Interviewer: The target is a Fido domain-containing protein from Actinomycetes, possibly just one domain of it: MIEYLTVEDLLALAEDLRVPKIRDLGLLDSAAHRPQVSLMGQDAYPTLHEKAAVLLESVVRNHPLIDGNKRLSWMATFVFYGLNGHDLDAPEDDAYDLVIAMSTGSRTYQDASVELARWAKPLG

The starting design is a 90-residue minibinder: MFREVLERSRDWDAAERVALILLAHAMRRAGRSEEEQRRIREEVLALSSPEERIEAILDYVGEITGRKDAAEQMLLAAPPQERFLRRFED

In silico complex, binder last:
């Protein structure tokens, strides 16, 4: 069973990252819920890595915060993986490049899911 | 044991950041009252060192979820360091 971050989890993360100013709470709530969306009774994002990728994309592209959307996007993705038994262990330059590419729209969430799958290692 | 790994390779502040999120998530999922959540958070934050705070958090998460070892393993993972996160500052 997959553990999902709530809007309250994302708010807590933003507070801890010292970027607590919210631009659009509805977009933050939508980002929290997107990974578990179903379409016609089927999971829209069936793999853990696709779920992580759409979480990252929703935060970094839709700008729910005034500032710190890139920081929140990566930190939320790390925590999402950890709650689901994975260590997100990416090389820093590659992680940076992915977040930038997602923020500019130059990579799709499907592209991101492939990269995340390479970096996410089972805990224990 | 996890203290030893954290001292060698990890920023205690990064680990504490993740630990606080785990605690808040666990309390919300368990349906703990707002008052109890506030009391526990205040108790933890009153402890003087990151090591003490993390140990208290792990004890609470273990009590609430029954999965203290899973929480420990997540903190032993490589939480993003402050210097990396600052690369995204606008």
């Amino acid at each position: 069973m997959i553990e999902y971050l709530t809007v309250e989890d994302l708010l807590a993360l933003a507070e801890d990252l010292r970027v607590p100013k919210i631009r659009d709470l509805g977009l933050l709530d939508s980002a929290a819920h997107r990974p578990q969306v179903s379409l016609m009774g089927q999971d829209a994002y069936p793999t853990l890595h696709e779920k992580a990728a759409v979480l990252l994309e929703s935060v970094v592209r839709n700008h729910p915060l005034i500032d710190g959307n890139k920081r929140l996007s990566w930190m939320a993705t790390f925590v999402f993986y950890g709650l689901n038994g994975h260590d997100l262990d990416a090389p820093e330059d590659d992680a940076y490049d992915l977040v930038i590419a997602m923020s500019t729209g130059s990579r799709t969430y499907q592209d991101a899911s492939v990269e995340l799958a390479r970096w996410a290692k089972p805990l224990g | 044991m996890f203290r030893e790994v954290l001292e060698r390779s990890r920023d205690w502040d990064a680990a504490e950041r993740v630990a606080l999120i785990l605690l808040a998530h666990a309390m919300r999922r368990a349906g703990r009252s707002e008052e109890e959540q506030r009391r526990i958070r205040e108790e933890v934050l009153a402890l003087s060192s990151p090591e003490e705070r993390i140990e208290a958090i792990l004890d609470y998460v273990g009590e609430i979820t029954g999965r203290k070892d899973a929480a420990e393993q997540m903190l032993l993972a490589a939480p993003p360091q402050e210097r990396f996160l600052r690369r995204f500052e606008d």

Where do they meet?

Designer: Binder helices 2 and 5 cover a hydrophobic patch that includes target L13, W74, M75, F78 and V79, while the binder's tail reaches target K70 and Y96. All structures and binding effects here are predicted, not measured.

Interviewer: What does M74A do? The binder's methionine rests against target V79 and G82.

Designer: It is strongly disfavored by the calculation. Alanine only grazes target G82, probably leaving a hydrophobic space unfilled. The start remains our working design, the one each variant is built on and compared with.

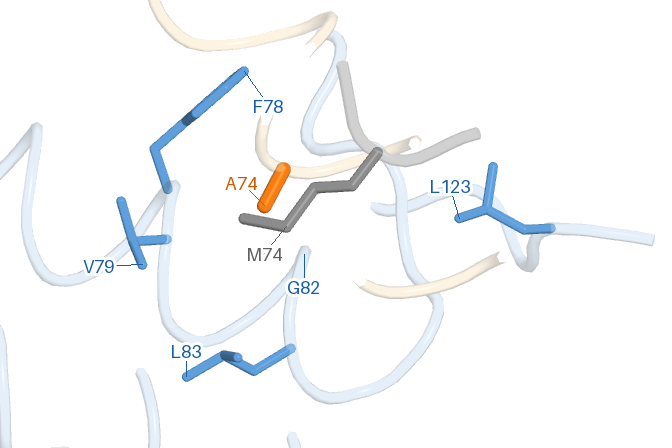
M74A near target F78, V79, G82, L83 and L123, with the old side chain gray, the new one orange and target residues blue. Throughout, dashed lines are the polar contacts of just the one model drawn; the text goes by what most predictions agree on, which may be fewer bonds.

Interviewer: And D90H? This tail aspartate forms a salt bridge with target K70 but lies near the like-charged target D67.

Designer: It ranks about the same and is not kept. Histidine makes no lasting contact, so losing an attraction may offset relieving a repulsion.

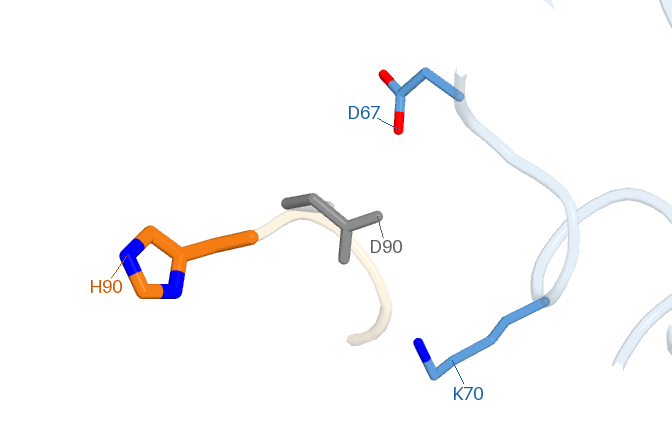
D90H beside target D67 and K70.

Interviewer: What about H25Y with M74F? H25, on helix 2, hydrogen-bonds to target E3 and D9 and touches target L83, while M74 meets target V79 and G82.

Designer: The pair ranks better and becomes the working design. Y25 lies against target E3 and L83, and F74 extends the methionine's contacts to target F78 and L123. Binder Q73, A78 and Q81 also gain contacts. The larger rings plausibly cover more hydrophobic surface, but neither edit can be credited alone.

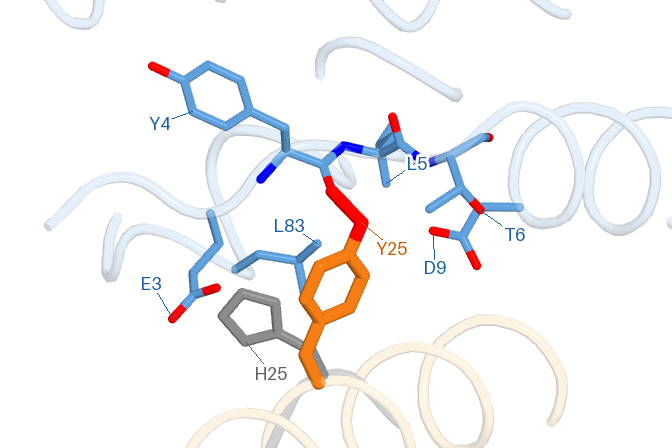
H25Y near target E3, Y4, D9 and L83, with the old binder laid onto the new pose.

Interviewer: How does D13R fare? That helix 2 aspartate just brushes target D16.

Designer: It is computed to be favorable and is carried forward. Arginine lies along target D16 and hydrogen-bonds to its backbone. Swapping a negative charge for a positive one beside an acid probably helps, despite target R18 nearby.

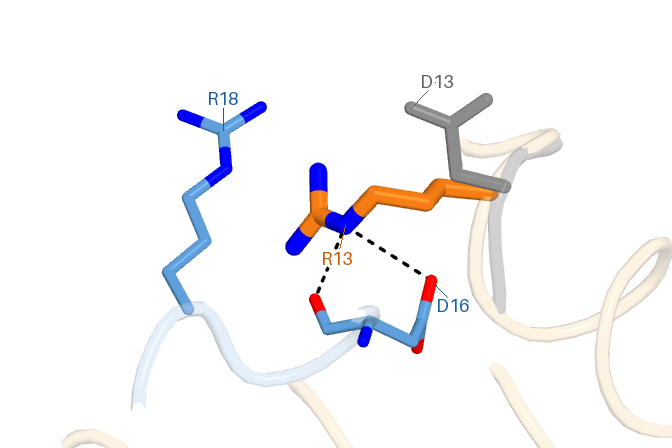
D13R beside target D16 and R18.

Interviewer: And L22D, where the leucine makes glancing contact with target L83?

Designer: This edit is predicted to stabilize the complex and joins the working design. Aspartate also only skims target L83, while binder E82 gains contact with target L17. The contacts don't clearly explain the improvement.

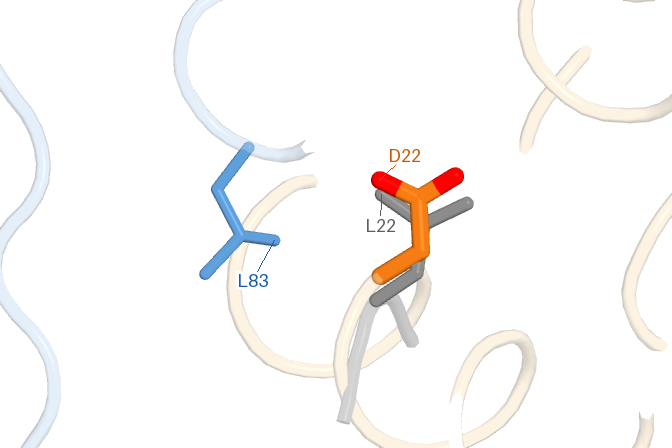
L22D beside target L83.

Interviewer: Binder Q73, on helix 5, touches target L123 and hydrogen-bonds to the backbone of target G124. What happens with Q73P?

Designer: It ranks far worse, and no reliable bound arrangement emerges. Proline cannot offer that side-chain hydrogen bond and may also distort the helix.

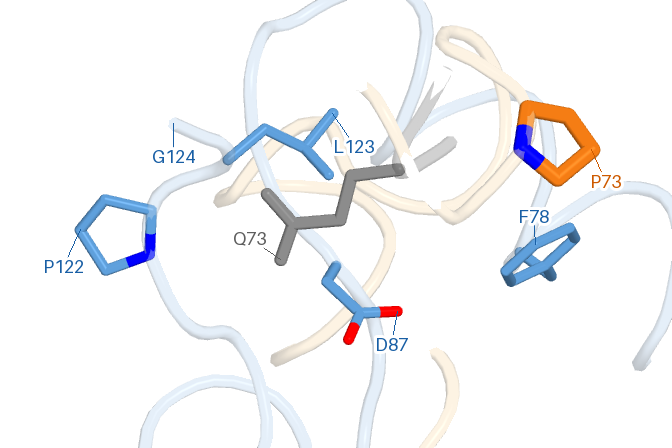
Q73P laid onto the earlier design's pose, near target F78, D87, P122, L123 and G124.

Interviewer: Suppose that glutamine changes through Q73R, together with P79V, whose proline has no stable target contact?

Designer: The calculation disfavors the pair. R73 still touches target L123, but bonds to its backbone instead of target G124's, and binder V79 finds no partner. Binder R13 also loses a salt bridge with target D16. The shifted hydrogen bond may matter, though either edit could be responsible.

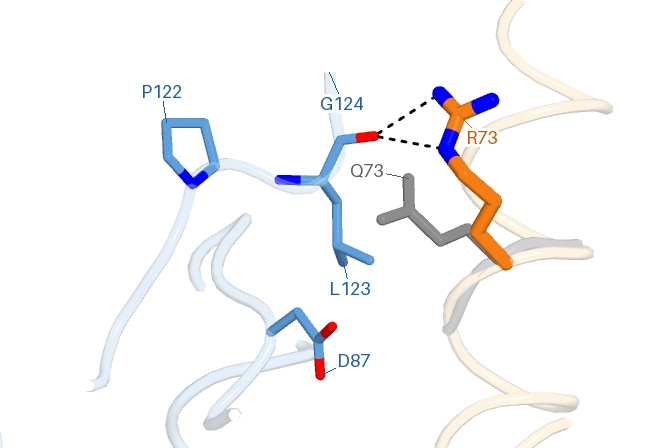
Q73R near target D87, P122, L123 and G124.

Interviewer: What about F74W? The phenylalanine sits against target F78, V79, G82 and L123.

Designer: It ranks worse. Tryptophan keeps those neighbors and adds target L83, but binder R13, I21 and Y25 each lose an interaction. Taken with the alanine variant, this suggests a space that needs filling but has a size limit.

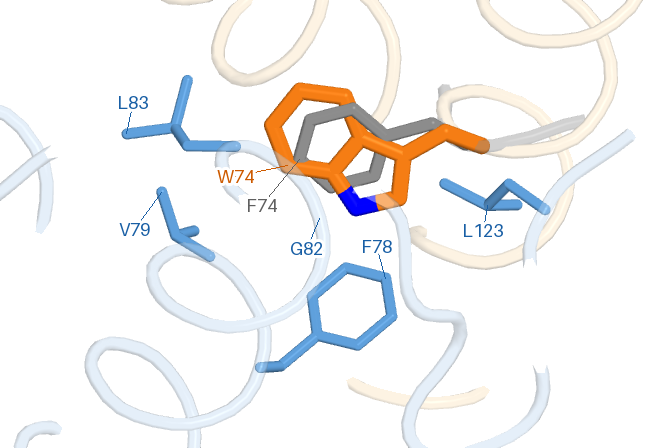
F74W among target F78, V79, G82, L83 and L123.

Interviewer: And Q73N, replacing the glutamine that reaches target L123 and G124?

Designer: It is computed to be highly unfavorable, and the binder cannot be placed with confidence. Asparagine retains the amide but is a carbon shorter, so reach and geometry probably matter here.

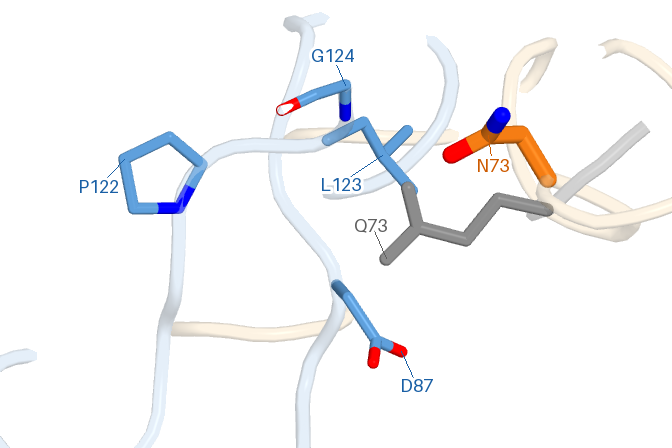
Q73N laid onto the earlier design's pose, near target D87, P122, L123 and G124.

Interviewer: How about A14I with F88I? A14 has no consistent contact, while F88, in the tail, nestles among target K70, R71, Y96, V99 and I100.

Designer: Together they are predicted to destabilize the complex. I14 gains target D16, L17 and M75, but I88 keeps only target K70 and R71. Losing the ring's hydrophobic contacts is a plausible cause, although the two effects aren't separated.

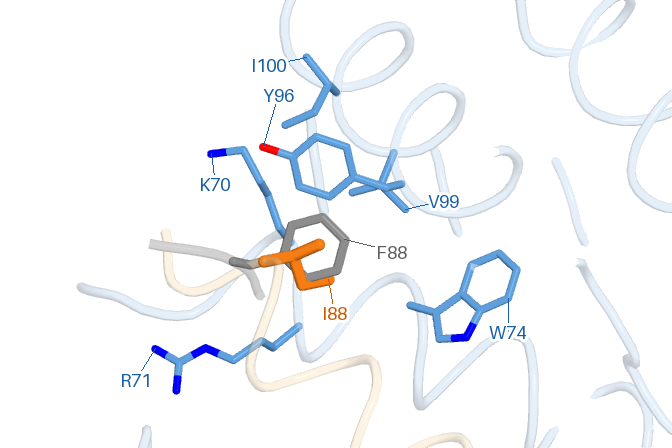
F88I near target K70, R71, W74, Y96, V99 and I100.

Interviewer: Binder A78 rests on target F78. What does A78G do?

Designer: The calculation strongly disfavors it. Glycine loses that contact, and its flexibility probably weakens helix 5 as well.

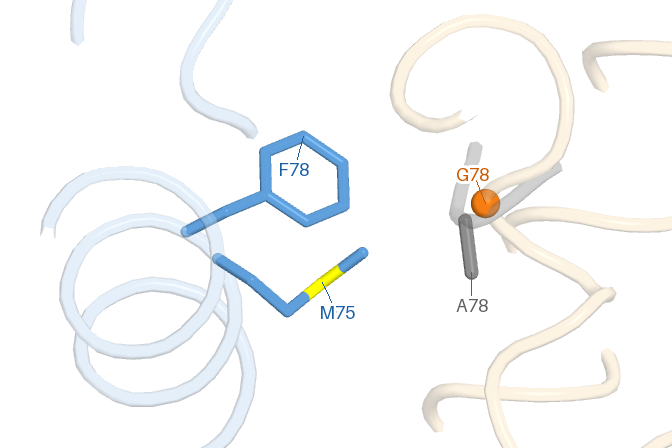
A78G beside target M75 and F78.

Interviewer: And A14I with A77G? A14 has no regular partner, and A77 leans on target F78.

Designer: That variant ranks far worse and yields no trustworthy docked structure. Glycine may again cost both packing and helix stability, but A14I never appears alone, so its share is unknown.

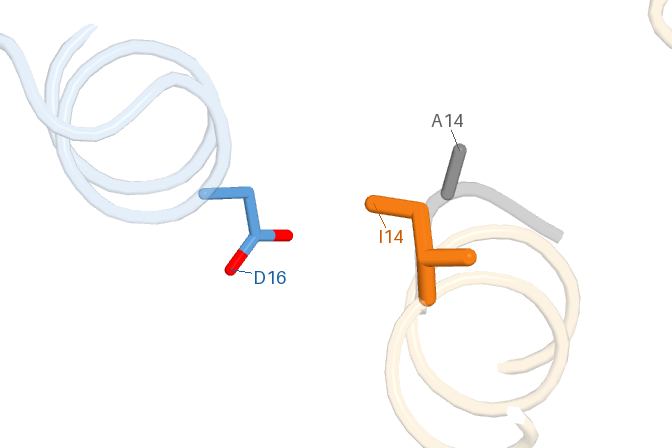
A14I laid onto the earlier design's pose, beside target D16.

Interviewer: What about R67K, at a loop arginine that grazes target L123 and G124?

Designer: The ranking is essentially unchanged, and R67 stays. Lysine keeps the charge and makes no persistent contact, which suggests a peripheral position.

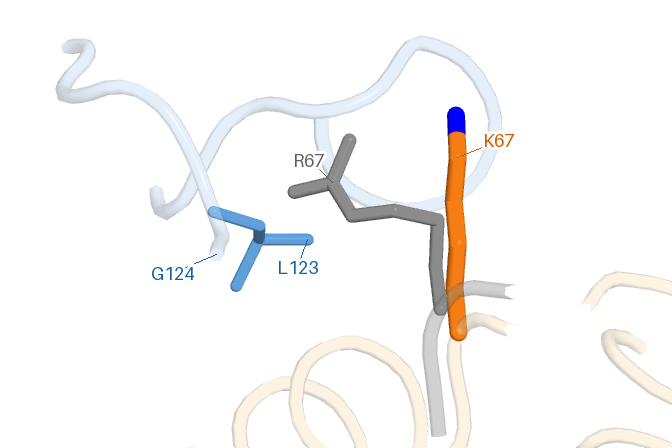
R67K near target L123 and G124.

Interviewer: And L85V with D90Y? L85 touches target L17, R71, W74 and M75. D90 now bonds to the backbone of target N69 and K70 and pairs with target R71, still close to target D67.

Designer: The pair is computed to be roughly neutral and is not adopted. V85 retains target R71 and W74, while Y90 holds on to nothing. New contacts may compensate: binder Q81 meets target M75, and binder R87 forms a salt bridge with target E92.

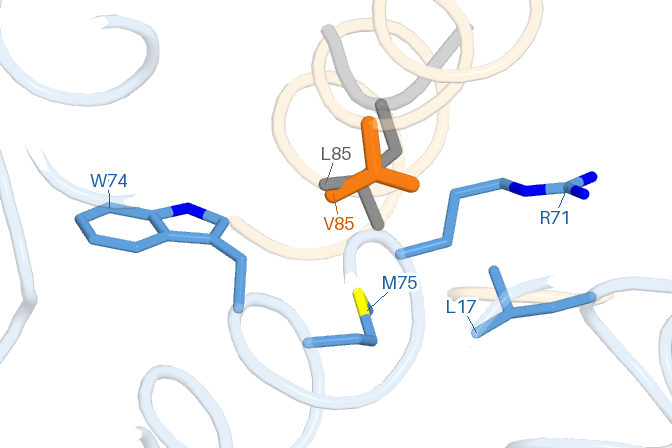
L85V near target L17, R71, W74 and M75.

Interviewer: Binder E82 lies against target L17. How does E82Y fare?

Designer: It is predicted to destabilize the complex greatly, with no dependable binding mode. The bulky ring might not fit, but there are no reliable contacts to confirm that.

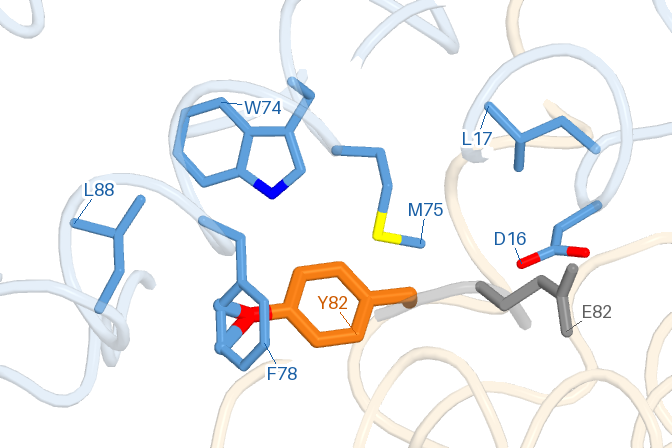
E82Y near target D16, L17, W74, M75, F78 and L88.

Interviewer: What about Y25Q? The tyrosine now contacts target E3, Y4, D9 and L83, hydrogen-bonding to target D9 and the backbone of target Y4.

Designer: It is heavily disfavored, leaving the binder's placement uncertain. Glutamine can form hydrogen bonds too, so the ring shared by tyrosine and the original histidine probably matters.

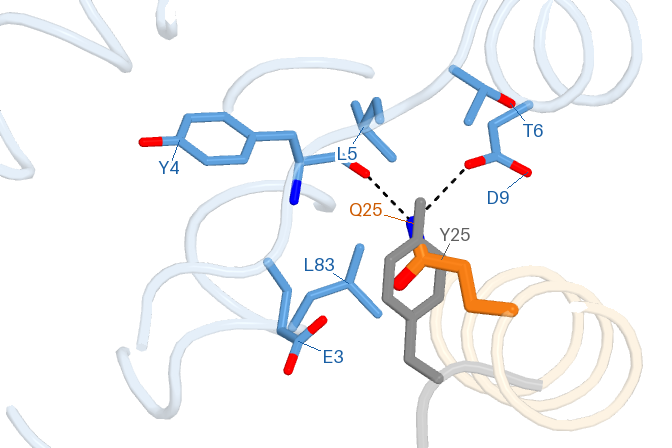
Y25Q near target E3, Y4, L5, T6, D9 and L83.

Interviewer: And A77Y, at an alanine that touches target F78?

Designer: It ranks far worse. The binder shifts, Y77 finds no stable contact, and R13 parts from target D16. There seems to be too little room for a large ring.

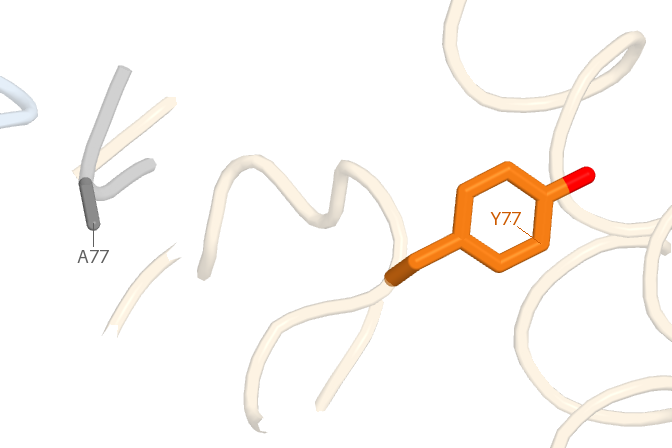
A77Y, with the old binder laid onto the new pose and no target residue drawn.

Interviewer: What does V18L do? This helix 2 valine lightly touches target M75, F78 and V79.

Designer: It is computed to be very unfavorable. Leucine presses against target V79, but binder R13 loses target D16 and binder I21 loses target L13. The longer side chain may wedge helix 2 away.

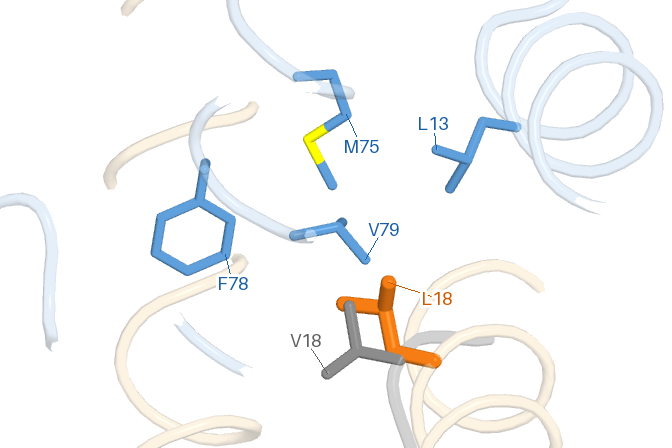
V18L among target L13, M75, F78 and V79.

Interviewer: Which design comes out best overall?

Designer: The one carrying D13R, L22D, H25Y and M74F, which ranks far better than the start and has a confidently predicted interface: MFREVLERSRDWRAAERVALIDLAYAMRRAGRSEEEQRRIREEVLALSSPEERIEAILDYVGEITGRKDAAEQFLLAAPPQERFLRRFED

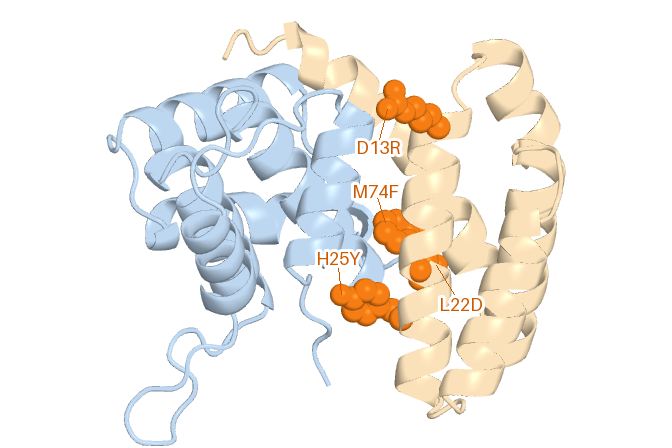
The whole final complex, with the target pale blue, the binder pale orange and side chains that differ from the start as orange spheres.

Interviewer: So what does this target want from a binder?

Designer: The predictions favor a close fit around target F78 and V79, with phenylalanine at binder position 74, alanines at 77 and 78, and valine at 18. Around that core, they favor tyrosine at 25 facing target Y4 and D9, arginine at 13 beside target D16, and glutamine at 73 reaching the target's C-terminal backbone. Aspartate at 22 is favored for unclear reasons, and phenylalanine at 88 seems worth keeping, while 67, 85 and 90 tolerate the edits tried.

They argue against extra bulk at binder positions 18, 77 and 82, alanine or tryptophan at 74, glutamine at 25, proline or asparagine at 73, and glycine where helix 5 meets target F78.